How do you grip a surface where acidic side chains sit beside greasy ones? A binder must cover the hydrocarbon without burying a charge that has no partner. That is the problem posed by the GIY-YIG domain of uncharacterized protein 019R from Invertebrate iridescent virus 6, and our binder is a nanobody. Every structure and change in binding here is computed, not measured.

The target sequence: KIGYIYAIENNLNDEVYIGSTLRTIEERFSEHKASARRRPTCTFHKFMSLHGIEHFKIIELKKIEVNSFFELQALEESYIRDYGSLNTI

The starting nanobody: QVQLVESGGGLVQPGGSLRLSCAASGSIGYILTMGWYRQAPGEQRESVASMKRSGTTNYADSVKGRFTISRDNAKNTVALQMNSLKPEDTAVYYCHARIRYGRTSTDYWGQGTQVTVSS

Numbering runs sequentially along each chain, not by an antibody scheme. In the binder's CDR1 loop, Y30 lies against the target's A7, L61 and Y83 and hydrogen-bonds to its E9. CDR2, with positions 52 to 54, meets the strands around the target's E9 and I59, while CDR3 reaches the target's D14 and the helix bearing D82. Each mutant is built on the current lead and compared with it, beginning with this design.

If we swap L to R at position 32 and R to H at position 53, is the predicted binder stronger or weaker? Much weaker. The binder's L32 rests against the target's D14, and its R53 against I59, but the mutant cannot be placed reliably, so we cannot see what replaces those contacts.

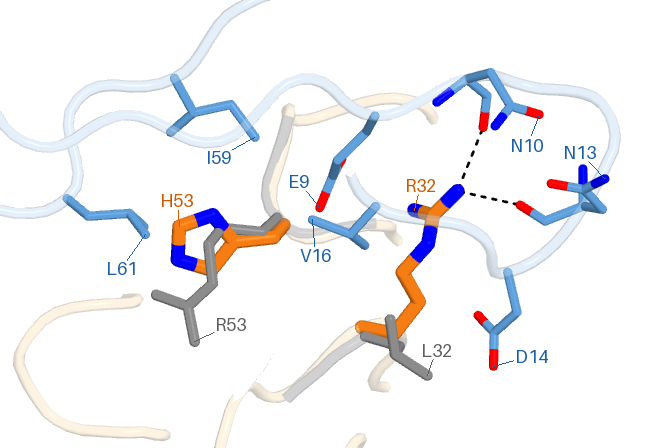
L to R at 32 and R to H at 53 near the target's D14 and I59, with old side chains gray, new ones orange and target residues blue. Here and below, any dashes link polar atoms that lie close in one sampled model; the description keeps to bonds found in a majority of the models.

After R to S at position 53 and S to N at position 54, does predicted binding go down? Yes, sharply. The binder's S54 hydrogen-bonds to the target's E9 and nestles against K57. Serine at 53 offers less hydrocarbon to the target's I59, a possible cost, but the mutant's pose is too uncertain to tell.

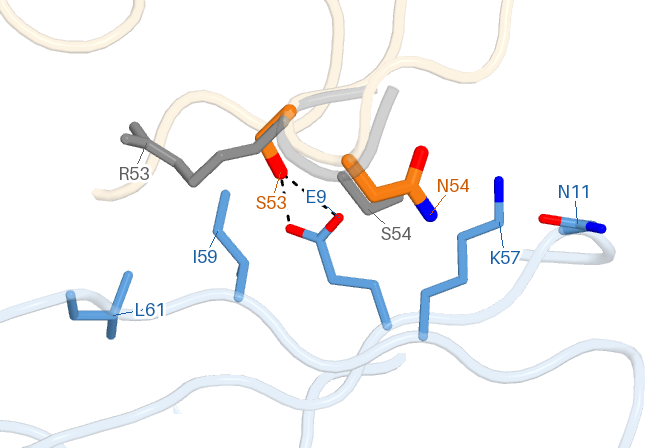
R to S at 53 and S to N at 54, with the target's E9, K57 and I59.

What is the computed effect of S to Y at position 54 with G to R at position 102? Negative, and heavily so. The binder's G102, in CDR3, makes a backbone-to-backbone hydrogen bond with the target's D82. Both swaps add bulk at close contacts, though without a dependable pose crowding is only a guess.

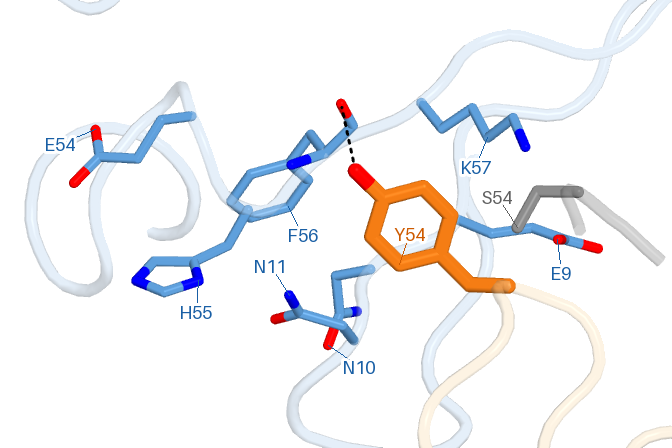
S to Y at 54, with the target's E9, N10 and K57.

Do L to R at position 32 and R to Q at position 103 damage modelled binding? They do; it suffers. The binder's R32 gains a salt bridge to the target's E9, and Q103, at a previously idle position, reaches G84 and S85. However, R32 also bonds to the backbone of the target's N10 and N13, which the binder's K52 gives up, and the binder's R100 leaves Y83. The new arginine seems to displace a neighbor, offsetting its own gains.

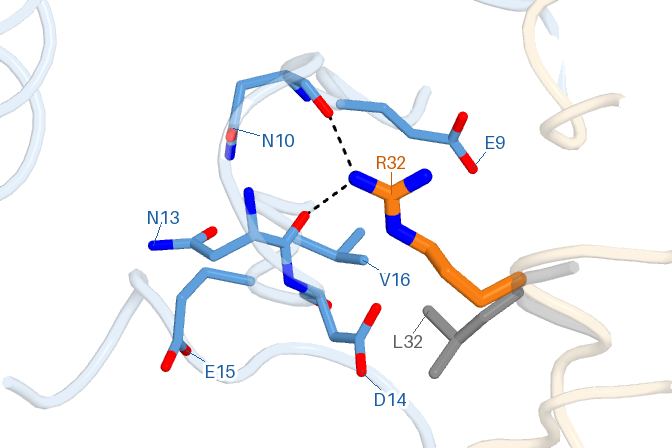
L to R at 32, with the target's E9, N10, N13 and D14.

Would Y to V at position 30 with R to F at position 98 give a stronger or weaker binder in the model? Far weaker. No trustworthy pose emerges. Valine lacks the ring and hydroxyl with which the binder's Y30 serves both greasy and acidic partners, and phenylalanine cannot reproduce R98's salt bridge to the target's D14. Either loss could matter.

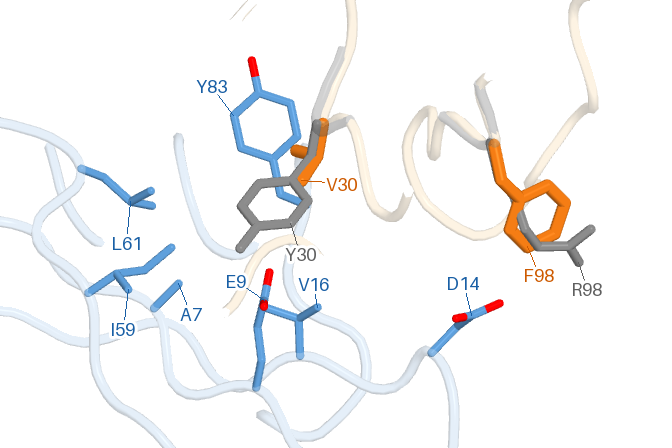
Y to V at 30 and R to F at 98, laid onto the earlier pose near the target's A7, D14 and Y83.

Does predicted binding fall after R to M at position 53 and G to T at position 102? No, it rises, and this mutant becomes the current lead. The binder's M53 still leans on the target's I59, now without a charge, which plausibly suits that hydrophobic neighbor. T102 keeps the backbone bond to the target's D82, and the binder's R103 adds another. Neither swap can claim the gain alone.

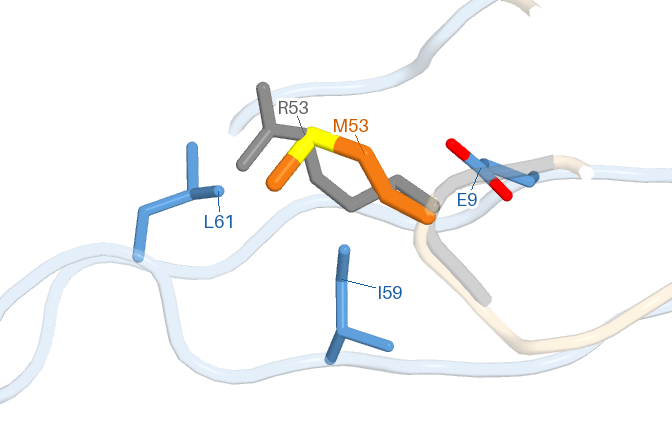
R to M at 53, with the target's E9, I59 and L61.

What do L to F at position 32 and M to A at position 53 do to computed binding? The effect is positive, and both swaps carry forward. Where leucine met only the target's D14, the binder's F32 spreads across E9, D14 and V16, while A53 just grazes E9 and I59. In CDR3, T102 gains a hydrogen bond to the target's R81 backbone and contact with Y83, and R100 shifts from Y83 to D14 as R98 loses its salt bridge. Broader coverage by the ring may outweigh the losses.

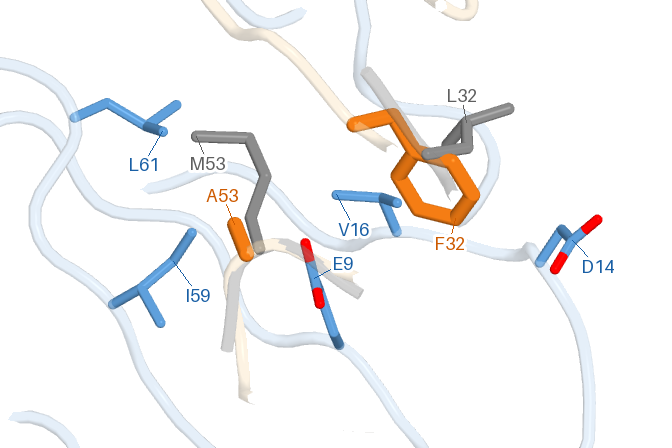
L to F at 32 and M to A at 53, with the target's E9, D14, V16 and I59.

Is modelled binding harmed by K to S at position 52 with S to W at position 54? It is, severely. In the current lead, the binder's K52 bonds to the backbone of the target's N10 and N13 and pairs with D14. Serine is short and uncharged, and tryptophan needs much more room than S54, but the model settles on no arrangement that could test either explanation.

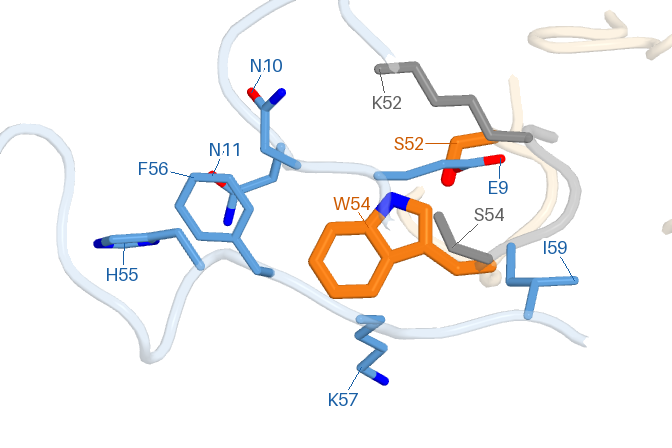
K to S at 52 and S to W at 54, with the target's E9, N10 and K57.

With K to T at position 52 and T to Y at position 102, should we expect a stronger or weaker binder? A much weaker one. The binder's T52 hydrogen-bonds to the target's E9 but abandons N10, N13 and D14. Y102 keeps the backbone bond to the target's D82 and lies against R81, yet loses the hydrogen bond there and the fit against Y83 and G84. New contacts elsewhere apparently cannot compensate.

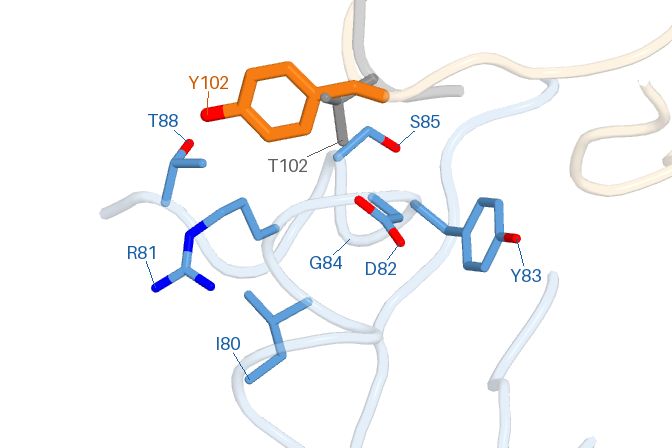
T to Y at 102, with the target's R81, D82, Y83 and G84.

Does predicted binding drop with A to H at position 53 and S to H at position 54? Yes, steeply. Rings replace the binder's small residues beside the target's E9, K57 and I59. They may be hard to accommodate together, although the pose is too doubtful to show it.

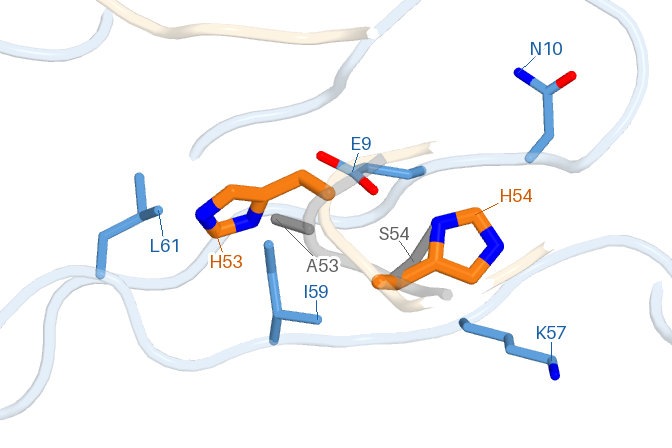
A to H at 53 and S to H at 54, with the target's E9, K57 and I59.

How would you sum up the computed effect of F to L at position 32 and S to L at position 54? Strongly negative. The binder gives up its ring over the target's E9, D14 and V16, and its hydroxyl beside E9, and finds no convincing placement. Earlier leads managed with L32, so suspicion falls on L54 or the combination.

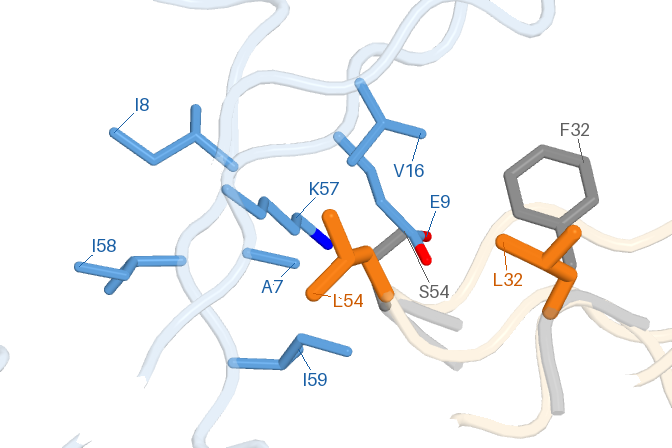
F to L at 32 and S to L at 54, laid onto the earlier pose near the target's E9, V16 and K57.

Do K to R at position 52 and S to M at position 54 hurt modelled binding? They don't; it improves, giving a new current lead. The binder's R52 keeps lysine's bonds to the target's N10, N13 and D14 and adds a salt bridge to E9. M54 gives up serine's hydrogen bonds to E9 but stretches along the target's E9, N10, N11 and K57. Perhaps arginine's broad charged tip satisfies E9, freeing a flexible, unbranched chain to cover more surface.

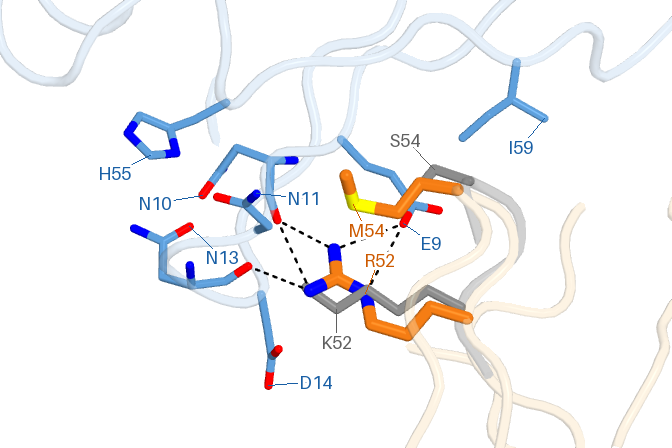
K to R at 52 and S to M at 54, with the target's E9, N10, N11, N13 and D14.

If we swap M to G at position 54 and Y to R at position 101, is the prediction stronger or weaker? Far weaker. The binder's G54 makes backbone hydrogen bonds to the target's E9 and K57 but loses methionine's coverage. R101 only brushes the target's D82 and Y83, where tyrosine sat snugly. The binder's R52 and F32 also lose their hold on E9, and R98's renewed salt bridge to D14 seems a poor exchange.

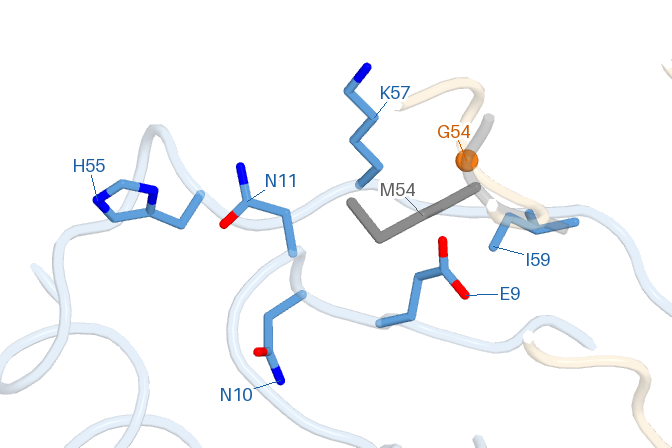
M to G at 54, with the target's E9, N10, N11 and K57.

After Y to Q at position 30 and F to L at position 32, does predicted binding go down? Yes, a long way, and the pose becomes unreliable. The binder's CDR1 loses both rings, which cover the target's A7, V16, L61 and Y83 and its acidic E9 and D14. Glutamine can hydrogen-bond, but is probably a poor substitute for tyrosine's flat face.

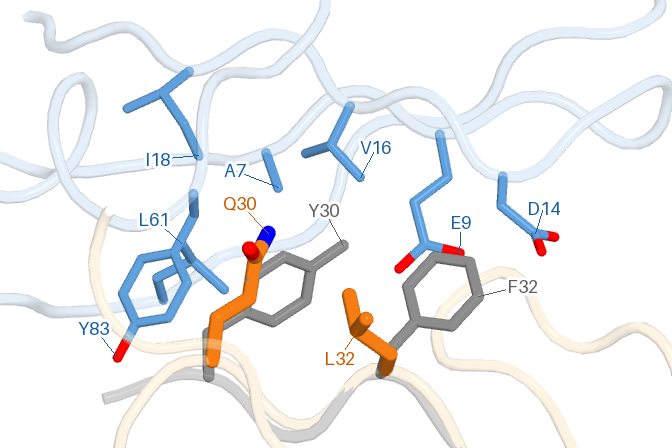
Y to Q at 30 and F to L at 32, laid onto the earlier pose near the target's A7, V16, L61 and Y83.

What is the computed effect of G to I at position 29 with T to N at position 102? Very negative. The binder's I29 gains real contact with the target's Y79, which glycine only skims. N102 retains threonine's hydrogen bonds but loses its close fit against the target's D82, Y83 and G84, while the binder's R52 lets go of N13 and D14. Keeping local hydrogen bonds appears not to be enough.

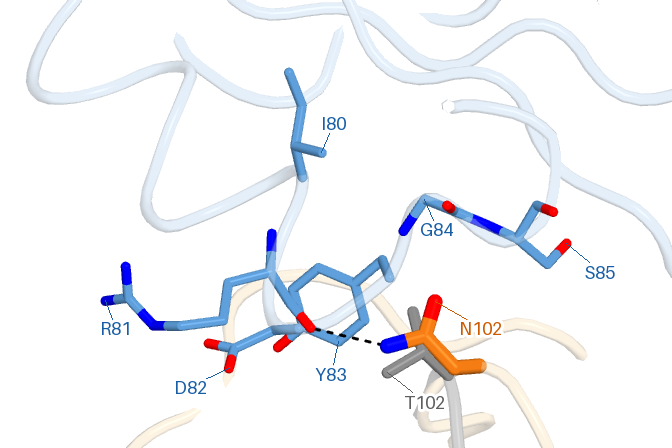
T to N at 102, with the target's R81, D82, Y83 and G84.

Do R to K at position 52 and T to G at position 102 damage modelled binding? They do, greatly, and no credible pose remains. The swaps remove the binder's arginine bridging the target's E9 and D14, and its threonine beside R81 and Y83. Yet the starting design has both K52 and G102, so their value probably depends on the surrounding residues.

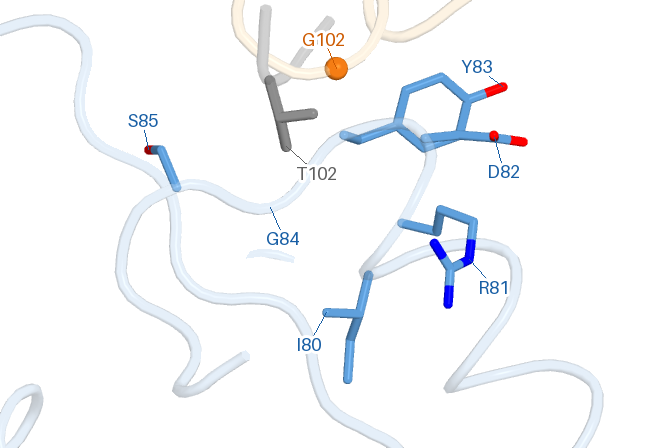
T to G at 102, with the target's R81, D82, Y83 and G84.

The best design overall is therefore the current lead, with F32, R52, A53, M54 and T102. Its interface is modelled with confidence, and it is predicted to bind far better than the start.

Its sequence: QVQLVESGGGLVQPGGSLRLSCAASGSIGYIFTMGWYRQAPGEQRESVASMRAMGTTNYADSVKGRFTISRDNAKNTVALQMNSLKPEDTAVYYCHARIRYTRTSTDYWGQGTQVTVSS

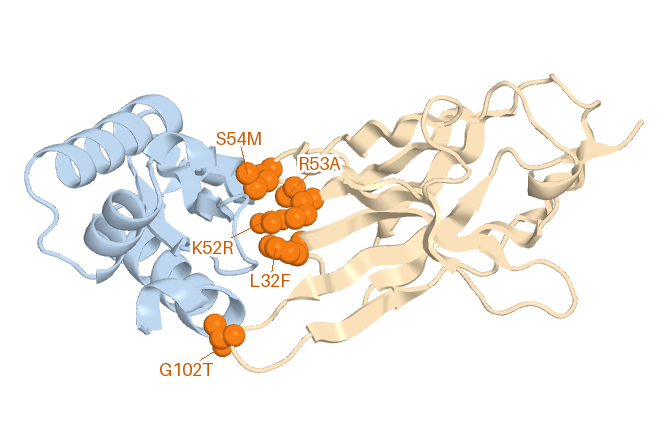
The final complex, with the target pale blue, the binder pale orange and side chains that differ from the start as orange spheres.

So what does this target want? Since the swaps come in pairs, each preference is an inference. The predictions favor aromatic rings at binder positions 30 and 32, covering the target's A7, V16, L61 and Y83 and the edges of its acids. They favor a long, positive side chain at binder position 52, with arginine joining the target's E9 and D14, and the binder's R100 also holding D14. Beside the target's I59, binder position 53 does well with nonpolar alanine or methionine, and 54 suits serine or, alongside R52, methionine. Against the target's helix around D82, they favor the binder's Y101 and a compact T102 that preserves the backbone bond. They argue against arginine at binder position 32, short side chains at 52, rings at 53 or 54, bulk at 102, and any new contact won by dislodging an established one.